# Shaping a minibinder for an MliC family protein

The surface this binder covers is a patch of β-strands and neighbouring loops on an MliC family protein from Paraglaciecola. It mixes acidic, aromatic and aliphatic side chains.

Target sequence: MFRFHKKYILLIVSMVLTACGQSTEMTSEQEYYEVTYDCERGQPILVHFYKEQELAELIREGQVTELKQEPSASGYYYTNMKVSIRGKGNELTLEIGRMAAITCRAR

Starting binder, a helical design of 75 residues: DEELERFRRRFNRENLGTNEARYRFFRRNFGRKRGRELANEFYRRYRAADDAGRERIFLEIFRMYLAARAARAAQ

Predicted structure:
Amino acid sequence: MFRFHKKYILLIVSMVLTACGQSTEMTSEQEYYEVTYDCERGQPILVHFYKEQELAELIREGQVTELKQEPSASGYYYTNMKVSIRGKGNELTLEIGRMAAITCRAR
Amino acid sequence: DEELERFRRRFNRENLGTNEARYRFFRRNFGRKRGRELANEFYRRYRAADDAGRERIFLEIFRMYLAARAARAAQ
Repeated sequence: MFRFHKKYILLIVSMVLTACGQSTEMTSEQEYYEVTYDCERGQPILVHFYKEQELAELIREGQVTELKQEPSASGYYYTNMKVSIRGKGNELTLEIGRMAAITCRAR
Repeated sequence: DEELERFRRRFNRENLGTNEARYRFFRRNFGRKRGRELANEFYRRYRAADDAGRERIFLEIFRMYLAARAARAAQ
């Protein structure tokens, strides 16, 4: 039992350095770029980009939607098969189902 | 009792704010994934509910908060 504590302390210190990576991962998973966009139609949207986790969160009209990063020839592309955001620079194109695309610009 | 009322004041303050404030409240209390799911469900149900329904929803969320905290403490 007592040698168990010593092993766990050493492993915990090693895992705390990796978990400082995990605390950094919590900080990295919580580290995001936040951009507000004004859209040609509808209300402004807010996007949290979690680049290391390859996901984005779209905050729109009282809903938060998780979008996964997918390959793109240029810029970024995040989607969940129904909702997508695509863009580069300060321009974002929002698509929801079969609705006409909505062009948004970083504020 | 005191915890319930502290949680109620925080809940009311945050959820009368912006969409971001509401999401941050749920994320802070339940984590990113679960907080997102709860924020979305809460927003939809709460908007549609009368006063009695809103009280029931609030108590439901408080019970979830207590369960989540207890689970973390058992780690």

Every structure here is computed, and every verdict on binding comes from a prediction about the interface, not from a measurement. Each mutant is built on the reference, the best design so far, and compared with it. Replacements are always in the binder, and the target's residues are marked as such.

## Mutant 1

What does p.Ala39Thr + p.Tyr43Glu do in helix 3? The starting design cannot be placed reliably on the target, so the old residues have no known partners.

The pair is predicted to boost binding, and this mutant becomes the reference. Thr39 grazes target Gly62 and Val64, while Glu43 rests on target Gly62. Either could be settling the helix against this loop and strand.

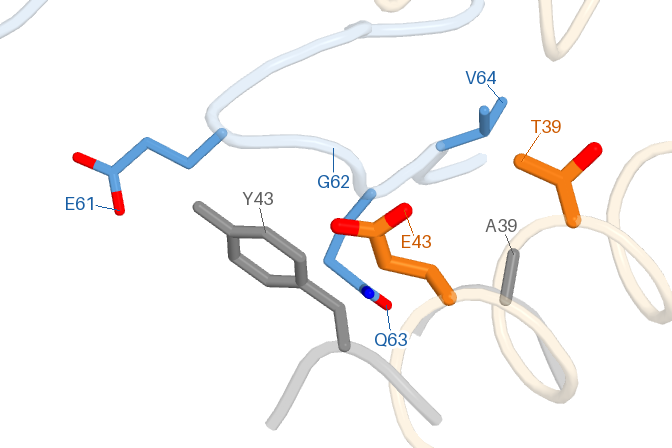
p.Ala39Thr + p.Tyr43Glu beside target Gly62 and Val64, with old side chains gray, new ones orange and target residues blue. Here and below, any dashes link polar atoms that lie close in one sampled model; a bond that most other predictions lack is treated as absent in the text.

## Mutant 2

How does p.Tyr23Phe + p.Arg32His + p.Arg44Ala fare? Tyr23 lies against target His48, Glu57, Ile59 and Val64, hydrogen-bonding to Glu57. Arg32 forms salt bridges with target Glu57 and Glu66, hydrogen-bonds to Gln30 and leans on Tyr50 and Leu55. Arg44 only brushes target Gln63.

The mutant scores far below the reference, with no dependable placement. Losing both a hydroxyl and a positive charge beside target Glu57 is a plausible cause.

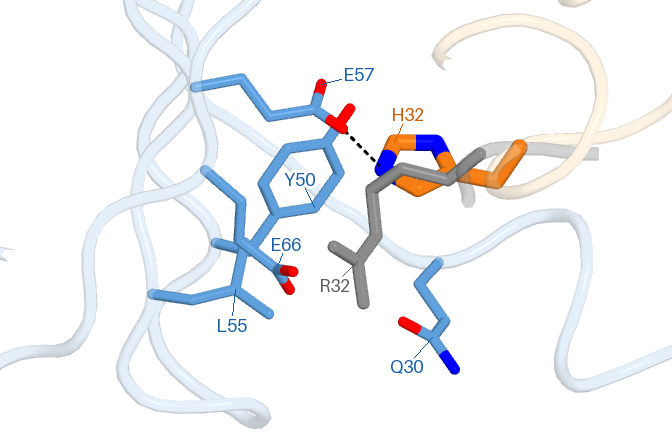
p.Arg32His near target Tyr50, Glu57 and Glu66.

## Mutant 3

What follows from p.Arg36Ile + p.Glu43Tyr + p.Met64Leu? Arg36 pairs with target Glu57 and Glu66 and touches Val64. Glu43 meets target Gly62, and Met64, in helix 4, makes no lasting contact.

The set is expected to help and is carried forward. Ile36 keeps only target Val64, Tyr43 still meets Gly62, and Leu64 stays off the interface. Binder Arg27 and Arg32 lose their links to target Glu29 and Gln30, respectively. A branched hydrocarbon may suit the valine, though no replacement can take sole credit.

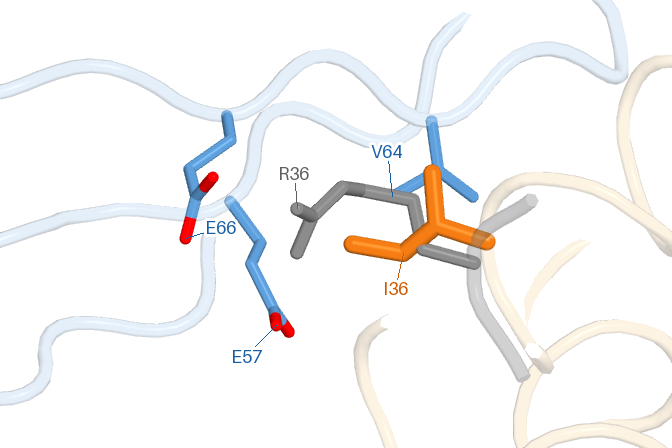
p.Arg36Ile with target Glu57, Val64 and Glu66.

## Mutant 4

What happens with p.Ile36Asn alone? Ile36 sits against target Val64.

This is predicted to diminish binding sharply. Asn36 still touches the valine and adds a hydrogen bond to target Glu57, while binder Arg27 leaves target Tyr32 for Glu57. The new polar contacts apparently cannot make up for poorer nonpolar cover of the valine and the rearrangement nearby.

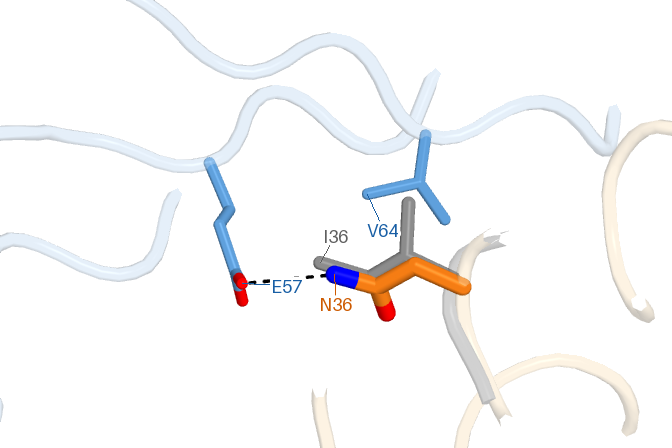
p.Ile36Asn by target Glu57 and Val64, with the old binder overlaid on the new pose.

## Mutant 5

How does helix 2 respond to p.Glu20Lys + p.Arg24Glu + p.Arg27Glu? Glu20 touches target Leu46, close to the like-charged Glu34, which Arg24 skims. Arg27 lies on target Tyr32 and hydrogen-bonds to it and to His48.

These charge reversals are expected to hurt badly, and the complex becomes uncertain. The new glutamates may be repelled by an already acidic surface, and Arg27's contacts are probably missed.

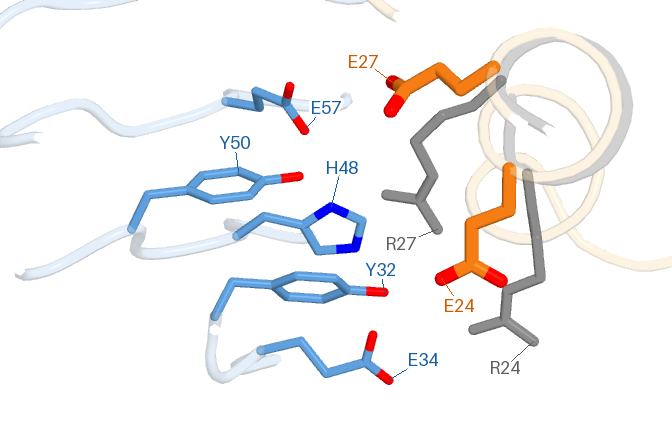
p.Arg24Glu + p.Arg27Glu overlaid on the reference pose, near target Tyr32, Glu34 and His48.

## Mutant 6

What comes of p.Glu20Ala + p.Arg22Met + p.Leu59Asp? Glu20 meets target Leu46, Arg22 grazes target Gly62, and Leu59 in helix 4 has no regular target partner.

The combination is predicted to be very harmful. The binder moves, Ala20 hardly reaches target Leu46 and Ile59, and binder Asn40 leaves target Gln63. Met22 and Asp59 stay clear of the target. Alanine may be too small here, or aspartate may unsettle the binder's own fold.

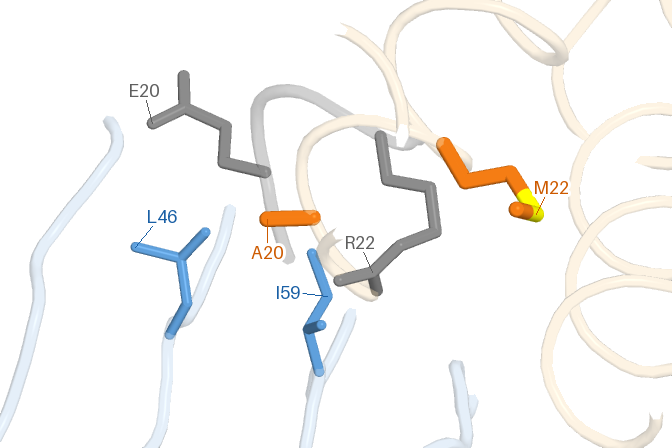
p.Glu20Ala + p.Arg22Met by target Leu46 and Ile59, with the old binder overlaid on the new pose.

## Mutant 7

Where does p.Arg32Glu + p.Arg44Tyr lead? Arg32 bridges target Glu57 and Glu66, whereas Arg44 just reaches target Gln63.

The result scores far below the reference and has no trustworthy docking position. A carboxylate facing the target's glutamates would turn attraction into repulsion, which makes Glu32 the likelier cause.

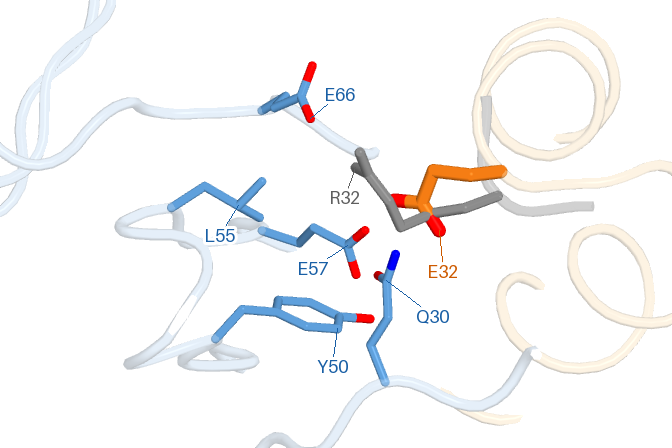
p.Arg32Glu overlaid on the reference pose, near target Glu57 and Glu66.

## Mutant 8

What is the effect of p.Asn19Ala + p.Arg27Tyr + p.Lys33Gln? Asn19 lightly touches target Ile59, Glu61 and Gly62. Arg27 hydrogen-bonds to target Tyr32 and His48, and Lys33 forms a salt bridge with target Glu66.

Together they are predicted to diminish binding greatly. Ala19 settles on target Gly62, but Tyr27 only skims target Glu29 and Gln30, and Gln33 loses contact. Binder Tyr23 also slips off target His48 and Ile59. Removing positive charge from an acidic interface probably contributes.

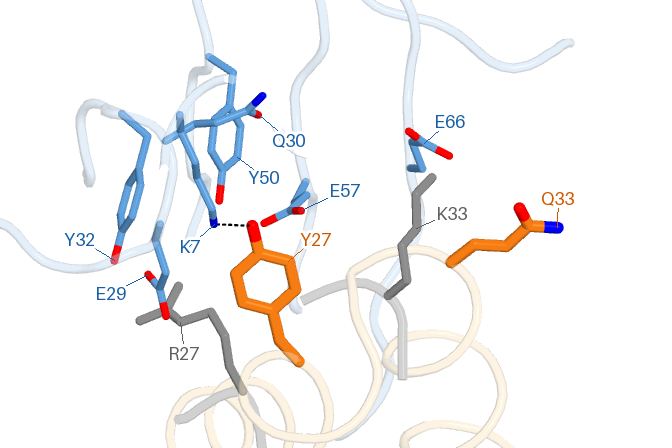
p.Arg27Tyr + p.Lys33Gln among target Glu29, Gln30, Tyr32 and Glu66.

## Mutant 9

What does p.Arg32Met do by itself? Arg32 lies along target Glu57 and pairs with it and with Glu66.

This single replacement is expected to hurt severely, and the binder can no longer be placed with confidence. Methionine is long and flexible like arginine but neutral, so the charged, hydrogen-bonding tip appears to be what matters.

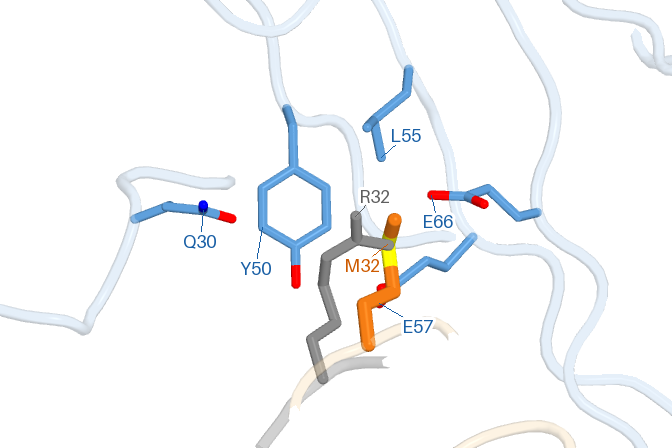
p.Arg32Met overlaid on the reference pose, near target Leu55, Glu57 and Glu66.

## Mutant 10

How does p.Asn19His + p.Ile36Lys compare? Asn19 skirts target Ile59, Glu61 and Gly62, and Ile36 covers target Val64.

It scores far below the reference, without a reliable complex. Histidine may crowd the loop, or lysine may fit the valine poorly. Charge alone is a weak explanation, since an earlier reference had arginine at position 36.

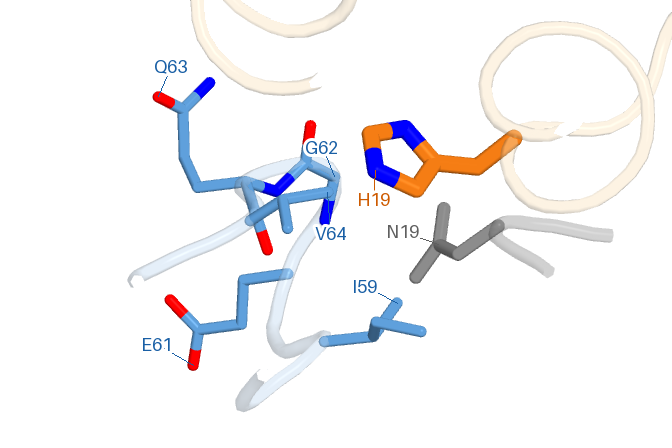
p.Asn19His overlaid on the reference pose, beside target Ile59, Glu61 and Gly62.

## Mutant 11

What about p.Tyr23His + p.Asn40His? Tyr23 spans target His48, Ile59 and Val64 and hydrogen-bonds to Glu57. Asn40 touches target Gln63 and hydrogen-bonds to the backbone of Val64.

The pair is predicted to be highly harmful, leaving the binder's position unresolved. Histidine is shorter than tyrosine and bulkier than asparagine, so it may reproduce neither hydrogen bond.

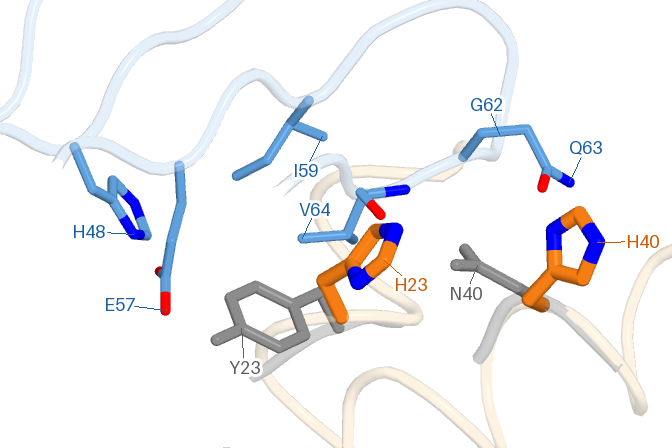
p.Tyr23His + p.Asn40His overlaid on the reference pose, near target Glu57, Gln63 and Val64.

## Mutant 12

What does p.Asn19Ser + p.Glu20Leu bring? Asn19 brushes the target around Gly62, and Glu20 touches target Leu46 near the like-charged Glu34.

A steep fall in binding is predicted, and no convincing complex emerges. The contacts do not explain this: leucine should relieve the repulsion and suit its nonpolar neighbour.

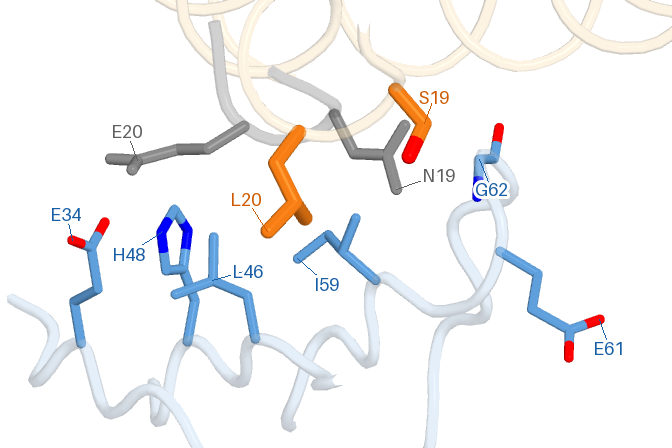
p.Asn19Ser + p.Glu20Leu near target Glu34, Leu46 and Gly62.

## Mutant 13

How does p.Arg24Gln perform? Arg24 makes only glancing contact with target Glu34.

The replacement is predicted to be helpful, giving a new reference. Gln24 hydrogen-bonds to target Tyr32, taking over that role from binder Arg27, and binder Glu20 gains a hydrogen bond to target His48. The shorter, neutral amide seems to fit this polar network better.

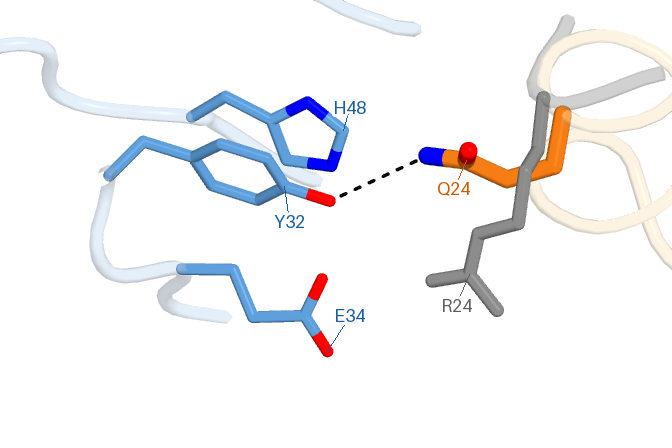
p.Arg24Gln with target Tyr32, Glu34 and His48.

## Mutant 14

What results from p.Leu16Gly + p.Asn19Val + p.Gln24Arg? Leu16 sits in a loop without a consistent target partner, Asn19 grazes target Ile59, Glu61 and Gly62, and Gln24 hydrogen-bonds to target Tyr32.

The mutant scores far below the reference. Val19 nestles against target Ile59 and Gly62, but Arg24 finds no partner, and binder Tyr23 loses target His48 and Ile59. Undoing the glutamine probably costs something, and Gly16 may loosen the loop.

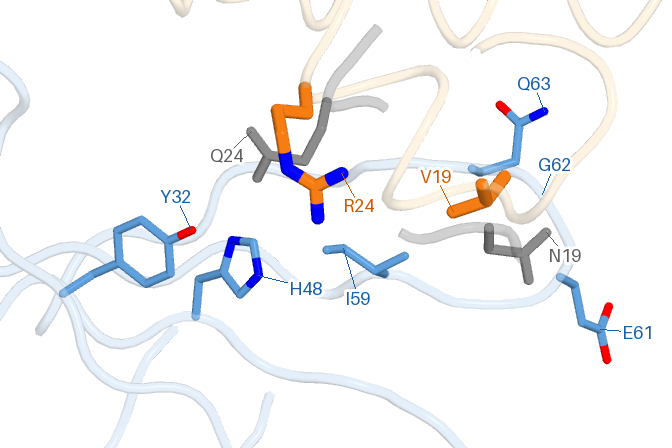
p.Asn19Val + p.Gln24Arg near target Tyr32, Ile59 and Gly62.

## Mutant 15

What changes with p.Asn19Thr + p.Arg22Gln? Both old residues skim target Gly62, and Asn19 also skims Ile59 and Glu61.

This pair is predicted to boost binding and is kept. Thr19 rests on target Ile59 and Gly62, while Gln22 makes no lasting contact. Binder Arg44 now hydrogen-bonds to the backbone of target Glu61 and lies against Gln63, although binder Tyr23 loses target Ile59. Threonine's compact branch may suit the site, but valine made the same contacts in a poorly scoring mutant, so the credit is uncertain.

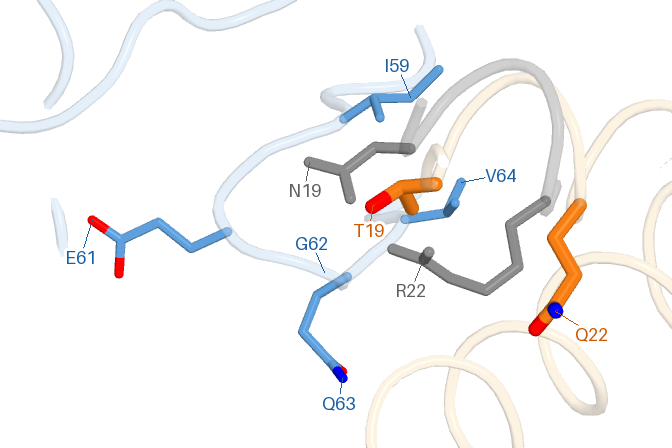
p.Asn19Thr + p.Arg22Gln by target Ile59, Glu61 and Gly62.

## Mutant 16

How does p.Tyr23Val + p.Arg32Gln turn out? Tyr23 touches target His48 and Val64 and hydrogen-bonds to Glu57. Arg32 lies across target Tyr50 and Leu55 and bridges Glu57 and Glu66.

The pair is expected to hurt greatly, and docking becomes unreliable. Valine lacks the ring and hydroxyl, and glutamine lacks the charge, so target Glu57 is probably left poorly partnered.

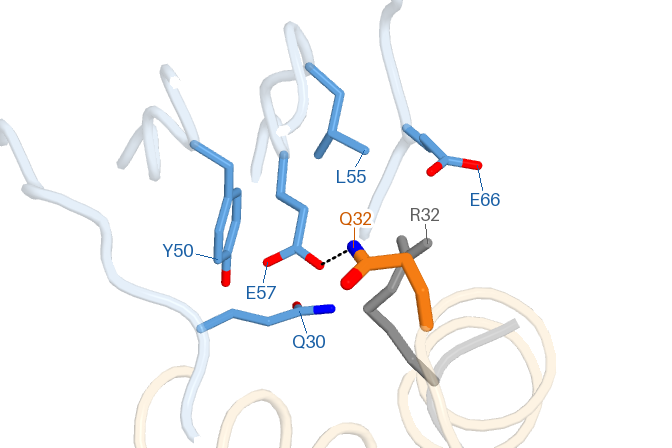
p.Arg32Gln near target Tyr50, Leu55, Glu57 and Glu66.

## Mutant 17

What does p.Gln24Ile + p.Asn40Asp do? Gln24 hydrogen-bonds to target Tyr32. Asn40 touches target Gln63 and bonds to the backbone of Val64.

These replacements are predicted to be very harmful, with no secure placement. Isoleucine's side chain cannot hydrogen-bond, and aspartate lacks asparagine's donor group, so either could be responsible.

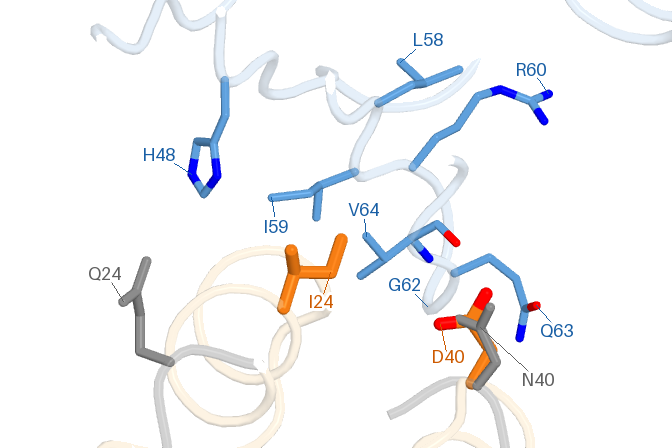
p.Gln24Ile + p.Asn40Asp overlaid on the reference pose, near target His48, Gln63 and Val64.

## Mutant 18

What follows from p.Arg32Tyr? Arg32 contacts target Tyr50 and Leu55 and forms salt bridges with Glu57 and Glu66.

It scores below the reference, though less drastically than the other mutants at this position. The new tyrosine hydrogen-bonds to target Glu57 and Glu66 and touches Met26, while binder Arg27 gains a salt bridge to target Glu57. These bonds may partly stand in for the lost charge.

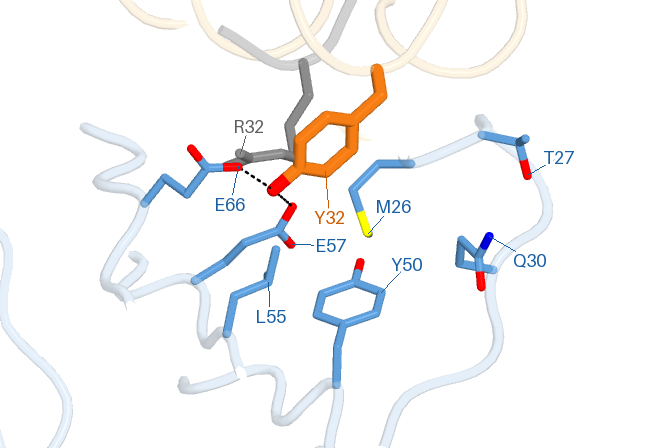
p.Arg32Tyr with target Met26, Glu57 and Glu66.

## Mutant 19

How does p.Glu20Leu + p.Asn40Ala fare? Glu20 touches target Leu46 and hydrogen-bonds to His48. Asn40 meets target Gln63 and the backbone of Val64.

The pair is predicted to diminish binding heavily. The binder slides, putting Leu20 against target Pro44, Ile45, Leu46 and Ile59, while Ala40 makes a main-chain hydrogen bond with target Gly62. Binder Gln24 trades target Tyr32 for Glu34. The added nonpolar contact seemingly cannot replace the original hydrogen bonds, which may hold the helices in register.

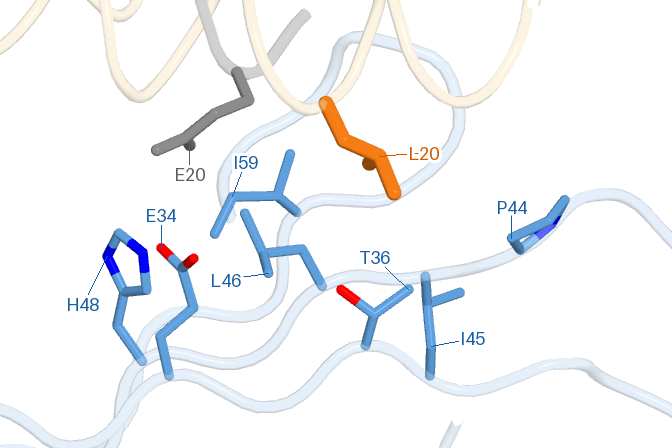
p.Glu20Leu among target Pro44, Ile45, Leu46 and Ile59.

## The resulting design

Mutant 15 is the best overall. It scores far above the start and has a confidently predicted interface. It carries p.Asn19Thr + p.Arg22Gln + p.Arg24Gln + p.Arg36Ile + p.Ala39Thr + p.Met64Leu.

Its sequence: DEELERFRRRFNRENLGTTEAQYQFFRRNFGRKRGIELTNEFYRRYRAADDAGRERIFLEIFRLYLAARAARAAQ

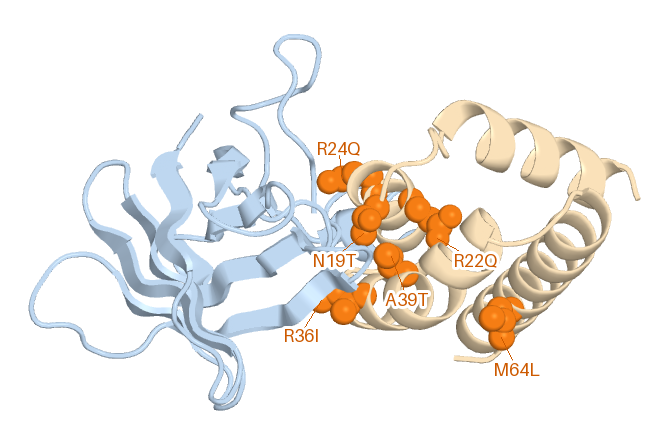
The whole complex, with the target pale blue, the binder pale orange and side chains that differ from the start as orange spheres.

## What this target wants

The predictions favor positive charge facing target Glu57 and Glu66: arginine at binder position 32, supported by Lys33. Beside the binder's Ile36 and Thr39 lies target Val64, which appears to prefer branched, largely nonpolar cover. Binder Tyr23 joins these regions, with its ring on target His48 and Val64 and its hydroxyl at Glu57.

Around this core, the predictions favor well-placed polar groups. The binder's Glu20, Gln24 and Arg27 hydrogen-bond to target His48, Tyr32 and Tyr50, respectively. Its Asn40 and Arg44 engage the backbone of target Val64 and Glu61, and its Thr19 and Tyr43 flank target Gly62. Only positions 24, 32 and 36 were changed singly, so the other preferences are less certain.

The predictions argue against removing the charge at binder position 32, placing asparagine at 36, adding acids opposite the target's glutamates, or trading the hydrogen bonds of positions 20, 23, 24 and 40 for nonpolar contact.